The target was a bacterial ArsR family transcriptional regulator.

Target sequence: MYTGTTSKPVNTEKMQRAIFVLETLSDANSKQVLETIKGHRSTTFFELMIYTGINSEELEVLLDKLCDTGAIIQEEVGWHSRFSVDEKRLSALAACAKALARGARF

Starting minibinder sequence: MSKKEKIKKFLEMIIRFFGVEDKEEVKEIVDDYVDDDDNYQLMVIATARFVKNMRDFDDDDSKKRNQ

A model of the two together, with the target as the first chain:
Amino acid sequence: MYTGTTSKPVNTEKMQRAIFVLETLSDANSKQVLETIKGHRSTTFFELMIYTGINSEELEVLLDKLCDTGAIIQEEVGWHSRFSVDEKRLSALAACAKALARGARF
Amino acid sequence: MSKKEKIKKFLEMIIRFFGVEDKEEVKEIVDDYVDDDDNYQLMVIATARFVKNMRDFDDDDSKKRNQ
């Protein structure tokens, strides 16, 4: 029921964006993909399928989501897309995670 | 501080990370969402998974492991 179609406050869109980032990065496949891209400095879509074992349909959706969060960067090199991590963005998100862990019951 | 309050503060920080600077507005956004019990439970799961997934990408830990 919580959509932005009527008198929904502007703040709801901001909350939806935060939820999107959090949910995308909380997915187990997201960690695997991020580790793989980071470890290889950059990868293609096909390489990611091989390295992670994630099927092409799920991987395509996940890479789109990861790009939308700003955690990875998609660049076109010739006929192929290559994916790399945004190191500053990834470090900032990791720092937030560590801060929560220190203040939490972990 | 309660678990709910810790999650609220974390969500406030994430929202402000994307450019919302009014602290009172951000607090209201988060309170409105998290005060629904179903939303709160979703955030408990998502934040726990986020912490597990993301904490190892911090440069401080990377420096130690690289030594």

All structures and binding effects described here were inferred by computation rather than observed.

## Design 1: position 18

The predicted affinity conferred by tryptophan in place of Phe18 roughly equalled that of the parent sequence, here the starting binder. Phe18, in the binder's first helix, had rested against target Val21 and Arg89. The larger indole kept both contacts, reached target Thr69 and Leu93, and donated a hydrogen bond to the Thr69 backbone. The site evidently had room for more bulk, but the added contacts brought no clear advantage, and the substitution was not kept.

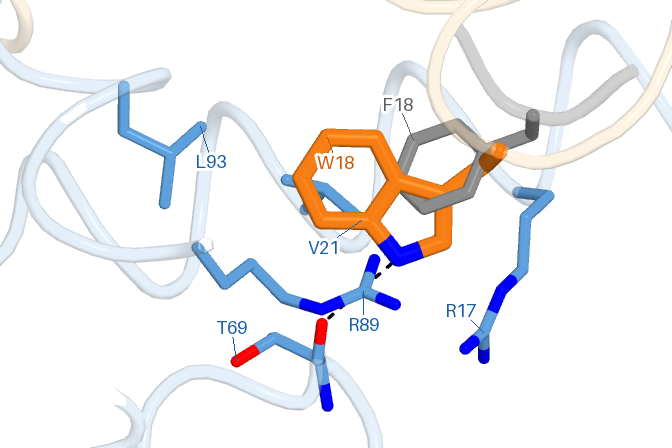
Tryptophan in place of binder Phe18 near target Val21, Thr69, Arg89 and Leu93, with the old side chain gray, the new one orange and target residues blue. Here and below, any dashes link polar atoms that lie close in one sampled model; a bond that most other predictions lack is treated as absent in the text.

## Design 2: position 43

With phenylalanine in place of Met43, predicted affinity was diminished relative to the parent sequence. Met43, in the binder's third helix, had lain against target Ile19. The ring preserved this contact and extended to target Leu22, while binder Thr47 lost its own contact with that leucine. A rigid ring may have fitted less easily than flexible methionine, exchanging one contact for another. Methionine was retained.

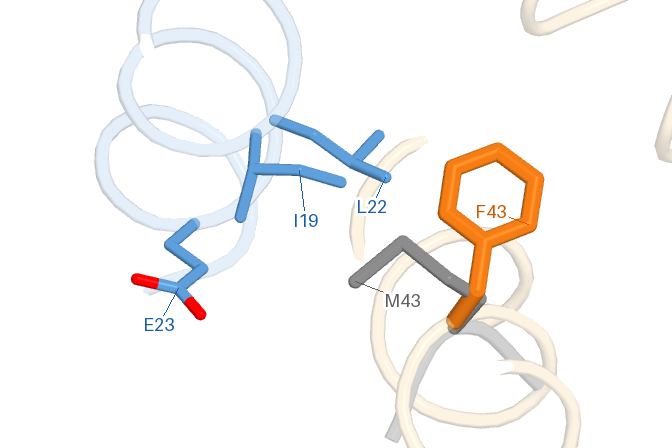
Phenylalanine in place of binder Met43, beside target Ile19, Leu22 and Glu23.

## Design 3: position 33

Placing tryptophan in place of Tyr33 would probably compromise binding, according to the prediction. At this second-helix position, both rings met target Met15 and Ile19, so the extra bulk found no new partner. Elsewhere, binder Phe50 gained a backbone hydrogen bond to target Ser26, but the Thr47 contact with target Leu22 and the salt bridge from binder Asp58 to target Lys98 disappeared. The larger ring may have shifted the binder slightly, and tyrosine was kept.

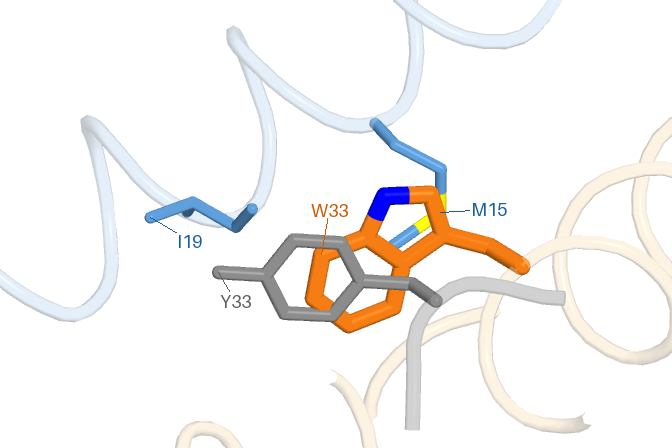
Tryptophan in place of binder Tyr33, beside target Met15 and Ile19.

## Design 4: positions 29 and 48

For tryptophan in place of Ile29, together with aspartate in place of Ala48, the predicted outcome was a loss of affinity. Ile29, in the second helix, had fitted against target Asn11, Lys14 and Met15; tryptophan gave up the methionine, the only hydrophobic residue of the three. In the third helix, Ala48 had grazed target Phe106, whereas aspartate made no lasting contact. Either the poorer packing or the new charge could have been responsible, and neither substitution was carried forward.

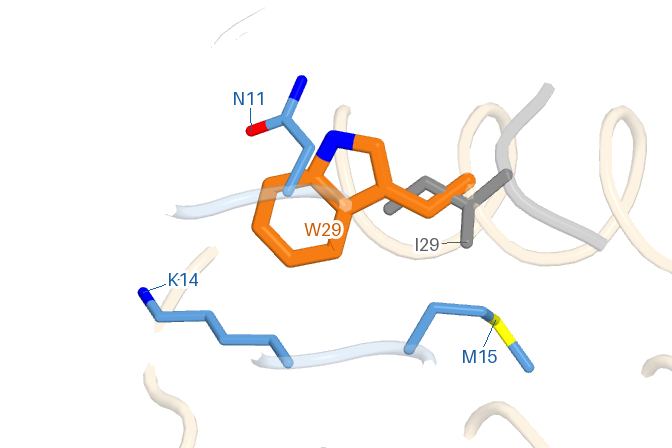
Tryptophan in place of binder Ile29, with target Asn11, Lys14 and Met15.

## Design 5: position 29

With lysine in place of Ile29, predicted binding went down. The isoleucine's packing gave way to glancing contacts with target Asn11, Thr12 and Met15. Binder Ala46 and Thr47 also lost target Leu22, and binder Asp56 came near the like-charged target Glu35. Because this substitution was made alone, it suggested that position 29 needed a hydrophobic side chain, and that a positive charge was poorly placed near target Lys14. Isoleucine remained in the parent sequence.

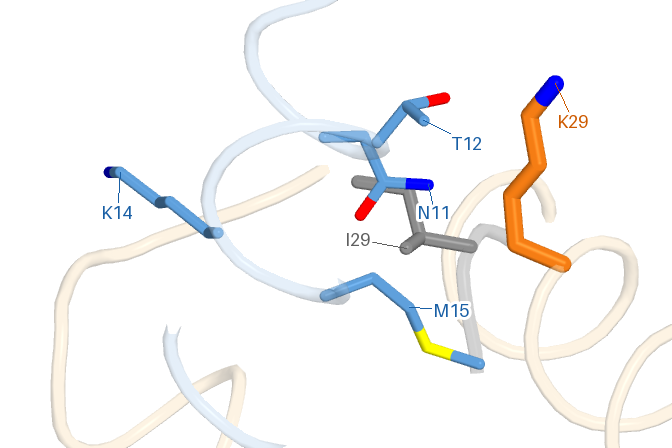
Lysine in place of binder Ile29, with target Asn11, Thr12, Lys14 and Met15.

## Design 6: position 54

The affinity expected from glutamate in place of Met54 trailed far behind that of the parent sequence. Met54, in the third helix, had been seated against target Leu25 and Leu34. The variant could not be placed on the target with confidence, so its contacts were unknown. Burying a carboxylate among leucines would strip it of water without supplying a polar partner, a plausible reason for so large a loss. The substitution was discarded.

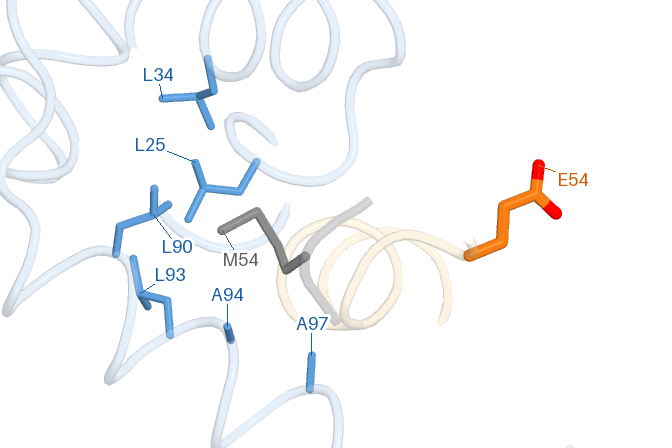
Glutamate in place of binder Met54, overlaid on the parent pose among target Leu25, Leu34, Leu90 and Leu93.

## Design 7: positions 32 and 57

With leucine in place of Asp32 and methionine in place of Phe57, predicted affinity was greatly diminished. Asp32, in the second helix, had only brushed target Asn11, whereas Phe57, in the loop after the third helix, had spread across target Leu34, Glu35, Lys38 and Leu90. No reliable complex emerged for the variant. Removal of the well-connected ring seemed the likelier cause, although the two effects could not be separated, and both original residues were kept.

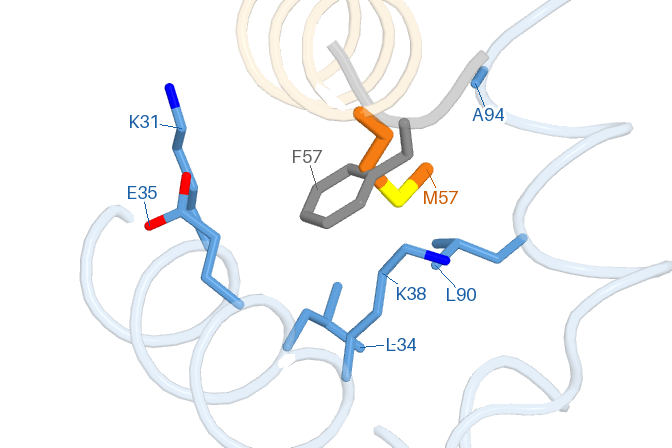
Methionine in place of binder Phe57, overlaid on the parent pose near target Leu34, Glu35, Lys38 and Leu90.

## Design 8: position 50

If glutamine were put in place of Phe50, binding would probably be severely compromised. Phe50 projected from the third helix into a hydrophobic patch formed by target Leu22, Leu25, Leu93 and Ala97. With glutamine, the binder's placement became uncertain. A polar amide would cover less of this patch and find few hydrogen-bonding partners there, which suggested that the ring served as an anchor. The parent sequence was unchanged.

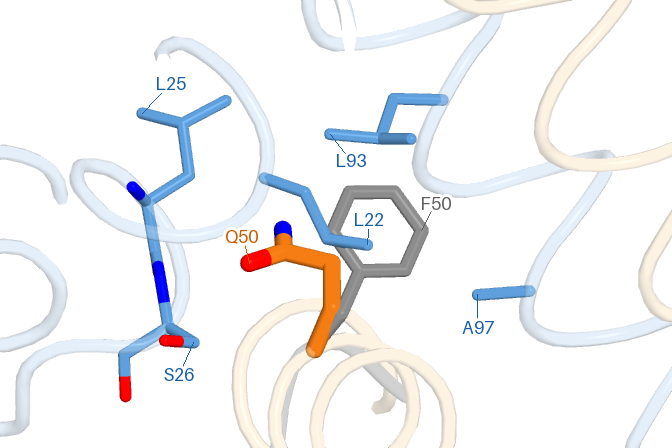
Glutamine in place of binder Phe50, with target Leu22, Leu25, Ser26, Leu93 and Ala97.

## Design 9: positions 33 and 50

For lysine in place of Tyr33, combined with tryptophan in place of Phe50, the prediction was a large loss of affinity. Again no trustworthy binding arrangement was obtained. Lysine introduced a charge where tyrosine had covered target Met15 and Ile19, and tryptophan may have been too large for the leucine-lined site of Phe50. Either could account for the result, so this design did not establish a size limit at position 50. Both substitutions were dropped.

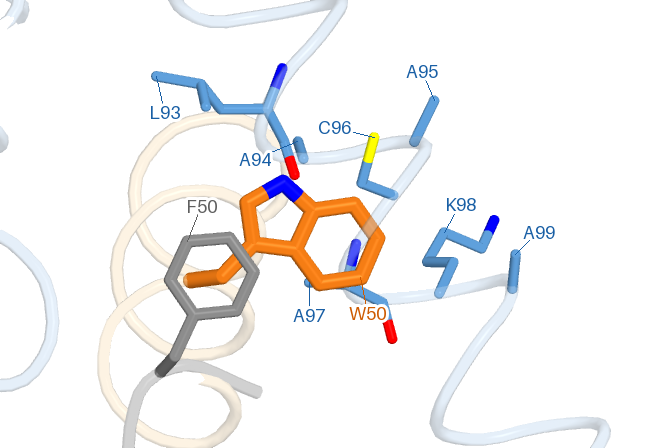
Tryptophan in place of binder Phe50, overlaid on the parent pose beside target residues Leu93 to Ala99.

## Design 10: positions 49 and 59

With leucine in place of Arg49 and tyrosine in place of Asp59, computed binding declined. Arg49, in the third helix, had leaned on target Ser26, which leucine scarcely reached. Asp59, in the fourth helix, had been marginally in touch with target Ser91, while tyrosine settled against target Lys38 and Leu90. Binder Phe17 also gained a backbone hydrogen bond to target Arg89. These gains may have been outweighed by the loss of arginine, but neither substitution was isolated, and neither was adopted.

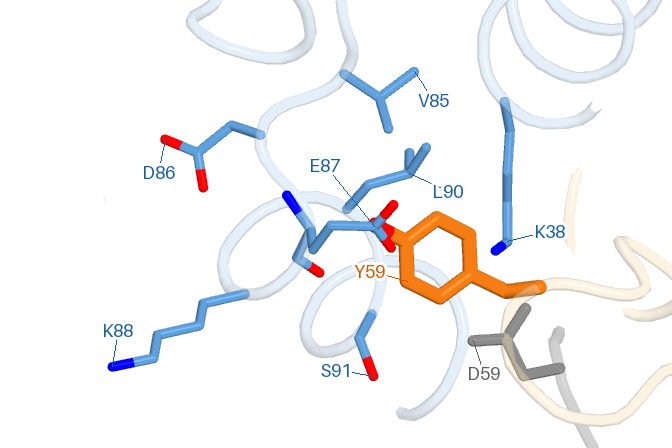
Tyrosine in place of binder Asp59 near target Lys38, Leu90 and Ser91, with the parent binder overlaid on the new pose.

## Design 11: positions 25 and 57

The modelled affinity conferred by aspartate in place of Glu25 and glutamine in place of Phe57 fell short of that of the parent sequence. The shorter acid in the second helix lost the faint contacts of Glu25 with target Asn11 and Lys14. Gln57 lay against target Lys31 and hydrogen-bonded to Glu35, but no longer met Leu34, Lys38 or Leu90. Binder Asn53 also lost its hydrogen bonds to the backbone of target Leu25 and Asp27. The new polar bond and some added contacts elsewhere apparently did not compensate, and the pair was set aside.

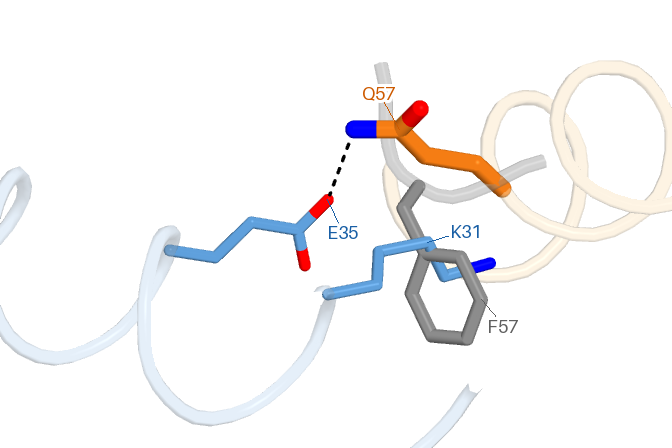
Glutamine in place of binder Phe57 beside target Lys31 and Glu35, with the parent binder overlaid on the new pose.

## Design 12: positions 29 and 57

With valine in place of Ile29 and methionine in place of Phe57, predicted affinity was sharply reduced. Valine kept target Asn11 and Met15 but lost Lys14, and methionine kept target Leu34 and Glu35 but lost Lys38 and Leu90. Both substitutions preserved hydrophobicity while covering less of the target, and neither was retained. Every design lacking Phe57 had fared worse, which pointed to a need for the broad ring, although each had carried a second substitution.

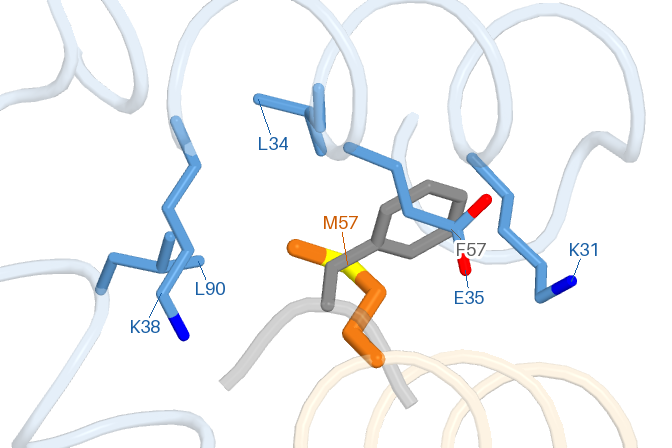
Methionine in place of binder Phe57 near target Leu34, Glu35, Lys38 and Leu90, with the parent binder overlaid on the new pose.

## Design 13: positions 17 and 60

If isoleucine were put in place of Phe17 and glutamate in place of Asp60, binding would probably be improved. In the first helix, Ile17 preserved the contacts of Phe17 with target Arg89 and Ala92 and added Leu93, which binder Phe18 now reached as well. Neither acid at position 60, in the fourth helix, engaged the target steadily. A closer fit of the branched side chain was thus the likelier explanation, though it was not tested alone. The Thr47 contact with target Leu22 vanished here, as in many poorer designs, and so was probably not decisive. Both substitutions entered the parent sequence.

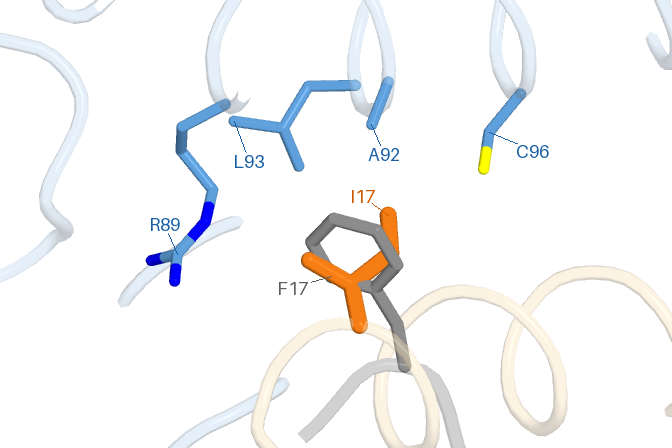
Isoleucine in place of binder Phe17, with target Arg89, Ala92, Leu93 and Cys96.

## Design 14: position 17

For alanine in place of Ile17, the predicted outcome was lower affinity than that of the new parent sequence. The methyl group made no sustained contact with the target, leaving Arg89, Ala92 and Leu93 without this partner. Position 17 therefore appeared to need enough hydrocarbon to span the gap to the target helix, and isoleucine was kept.

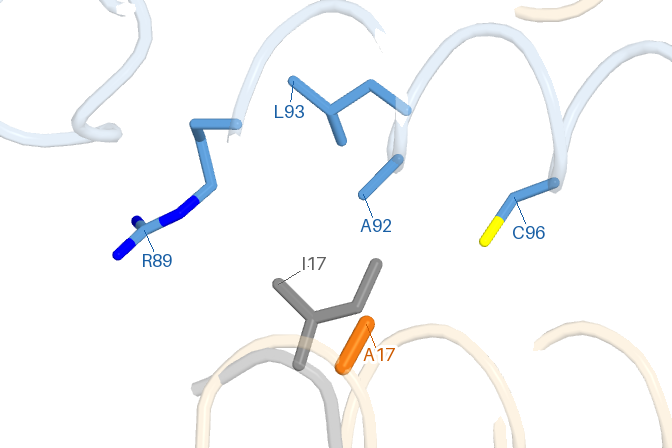
Alanine in place of binder Ile17, with target Arg89, Ala92, Leu93 and Cys96.

## Design 15: position 14

With leucine in place of Ile14, expected binding went down. In the parent sequence this first-helix residue touched both target Ala18 and Cys96, whereas leucine touched only Ala18. Since the two side chains are isomers, the difference probably lay in shape, with branching close to the backbone letting isoleucine bridge two target helices. The substitution was not adopted.

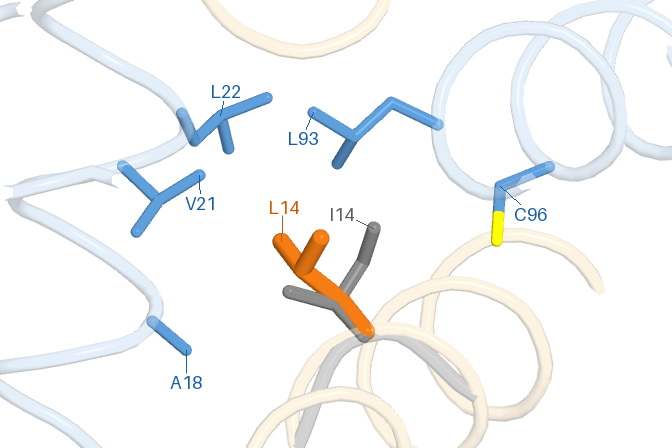
Leucine in place of binder Ile14, with target Ala18, Val21, Leu22, Leu93 and Cys96.

## Design 16: position 18

The predicted affinity conferred by methionine in place of Phe18 exceeded that of the parent sequence. The ring had by then been touching target Arg17, Val21, Arg89 and Leu93, and methionine retained only Val21 and Arg89. Binder Phe50 gained a backbone hydrogen bond to target Ser26, while binder Asn53 lost its bond to that residue's backbone. The contacts did not readily explain the gain, although a flexible side chain may have seated more easily than either aromatic ring tried here. Met18 was carried forward.

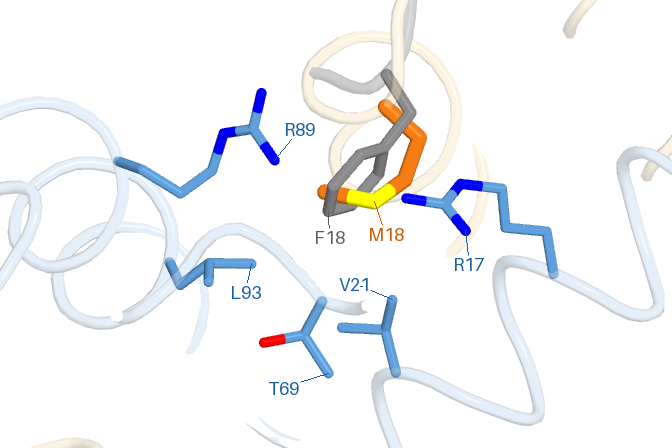
Methionine in place of binder Phe18, with target Arg17, Val21, Arg89 and Leu93.

## Design 17: position 49

With glutamine in place of Arg49, computed affinity was diminished. Both side chains rested on target Ser26, and binder Ala46 and Asn53 even gained hydrogen bonds to that residue, though binder Ile14 lost contact with target Leu22. These changes offered no clear explanation. Together with the earlier leucine design, the result hinted that the length or charge of arginine mattered, and Arg49 stayed.

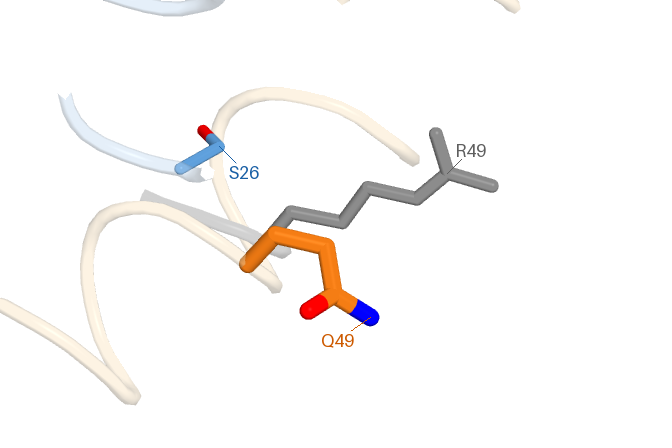
Glutamine in place of binder Arg49, beside target Ser26.

## Design 18: position 58

Asparagine in place of Asp58 would probably improve binding, according to the prediction. The aspartate, in the loop after the third helix, had lain against target Lys98. Asparagine instead met target Lys38 and formed a backbone hydrogen bond with Glu35, while neighboring binder Phe57 gained one with target Lys98. Removing the negative charge may have let the loop approach the acidic Glu35, even as binder Phe50 lost contact with target Leu93. Asn58 joined the parent sequence.

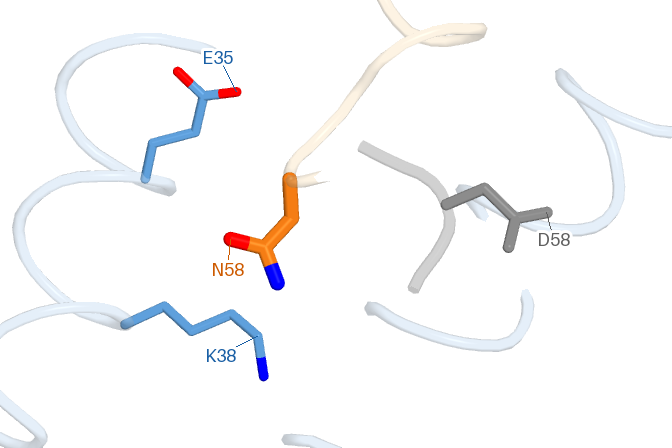
Asparagine in place of binder Asp58 beside target Glu35 and Lys38, with the parent binder overlaid on the new pose.

## Design 19: positions 34 and 53

For methionine in place of Val34, together with valine in place of Asn53, the predicted outcome was a loss of affinity. Position 34, in the second helix, had no regular target contact in either form. Asn53, in the third helix, had hydrogen-bonded to the backbone of target Leu25 and Asp27 and made a backbone hydrogen bond with Lys31. Valine still touched target Ser26 and Lys31 but formed none of these bonds. Their loss was the likelier cause, although an indirect effect of Met34 could not be excluded. Neither substitution was kept.

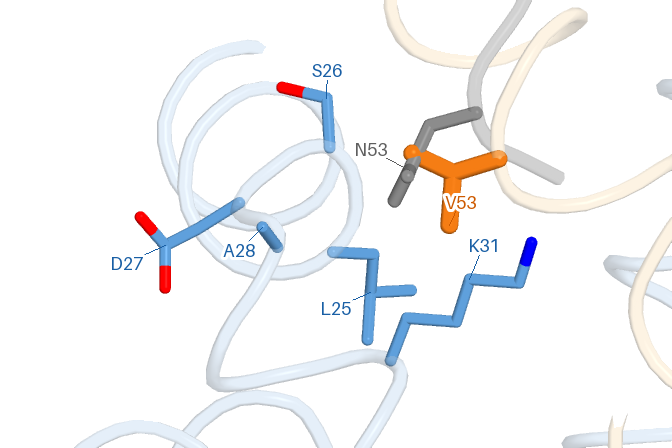
Valine in place of binder Asn53, with target Leu25, Ser26, Asp27 and Lys31.

## The resulting binder and the preferences of the target

The best binder overall was design 18, which carried Ile17, Met18, Asn58 and Glu60. Its interface was modelled with confidence, and its predicted binding was far better than that of the starting sequence.

Final sequence: MSKKEKIKKFLEMIIRIMGVEDKEEVKEIVDDYVDDDDNYQLMVIATARFVKNMRDFNDEDSKKRNQ

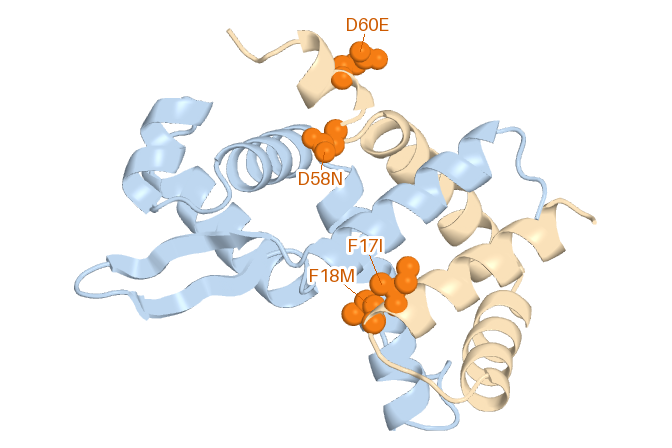
The final complex, with the target pale blue, the binder pale orange and side chains that differ from the start as orange spheres.

The predictions favored a hydrophobic core of well-matched shapes. In the third helix and following loop, this meant phenylalanine at binder position 50 against target Leu22, Leu25 and Ala97, methionine at 54 against Leu25, and probably phenylalanine at 57 across Leu34, Lys38 and Leu90. In the first helix, they favored isoleucine at 14 and 17, facing target Cys96 and Leu93 respectively, and methionine at 18 against Val21. Binder Ile29, Tyr33 and Met43 covered the patch around target Met15 and Ile19.

Around this core, the predictions favored polar binder residues: arginine at 49 beside target Ser26, probably asparagine at 53 to bond with the target backbone, and asparagine rather than aspartate at 58 near target Glu35. They disfavored charged or polar side chains at 29, 50 and 54, truncation at 17, and larger rings at 33 and 43. Additional contacts alone were an unreliable guide to predicted affinity, and shape and chemical fit appeared to matter more than bulk.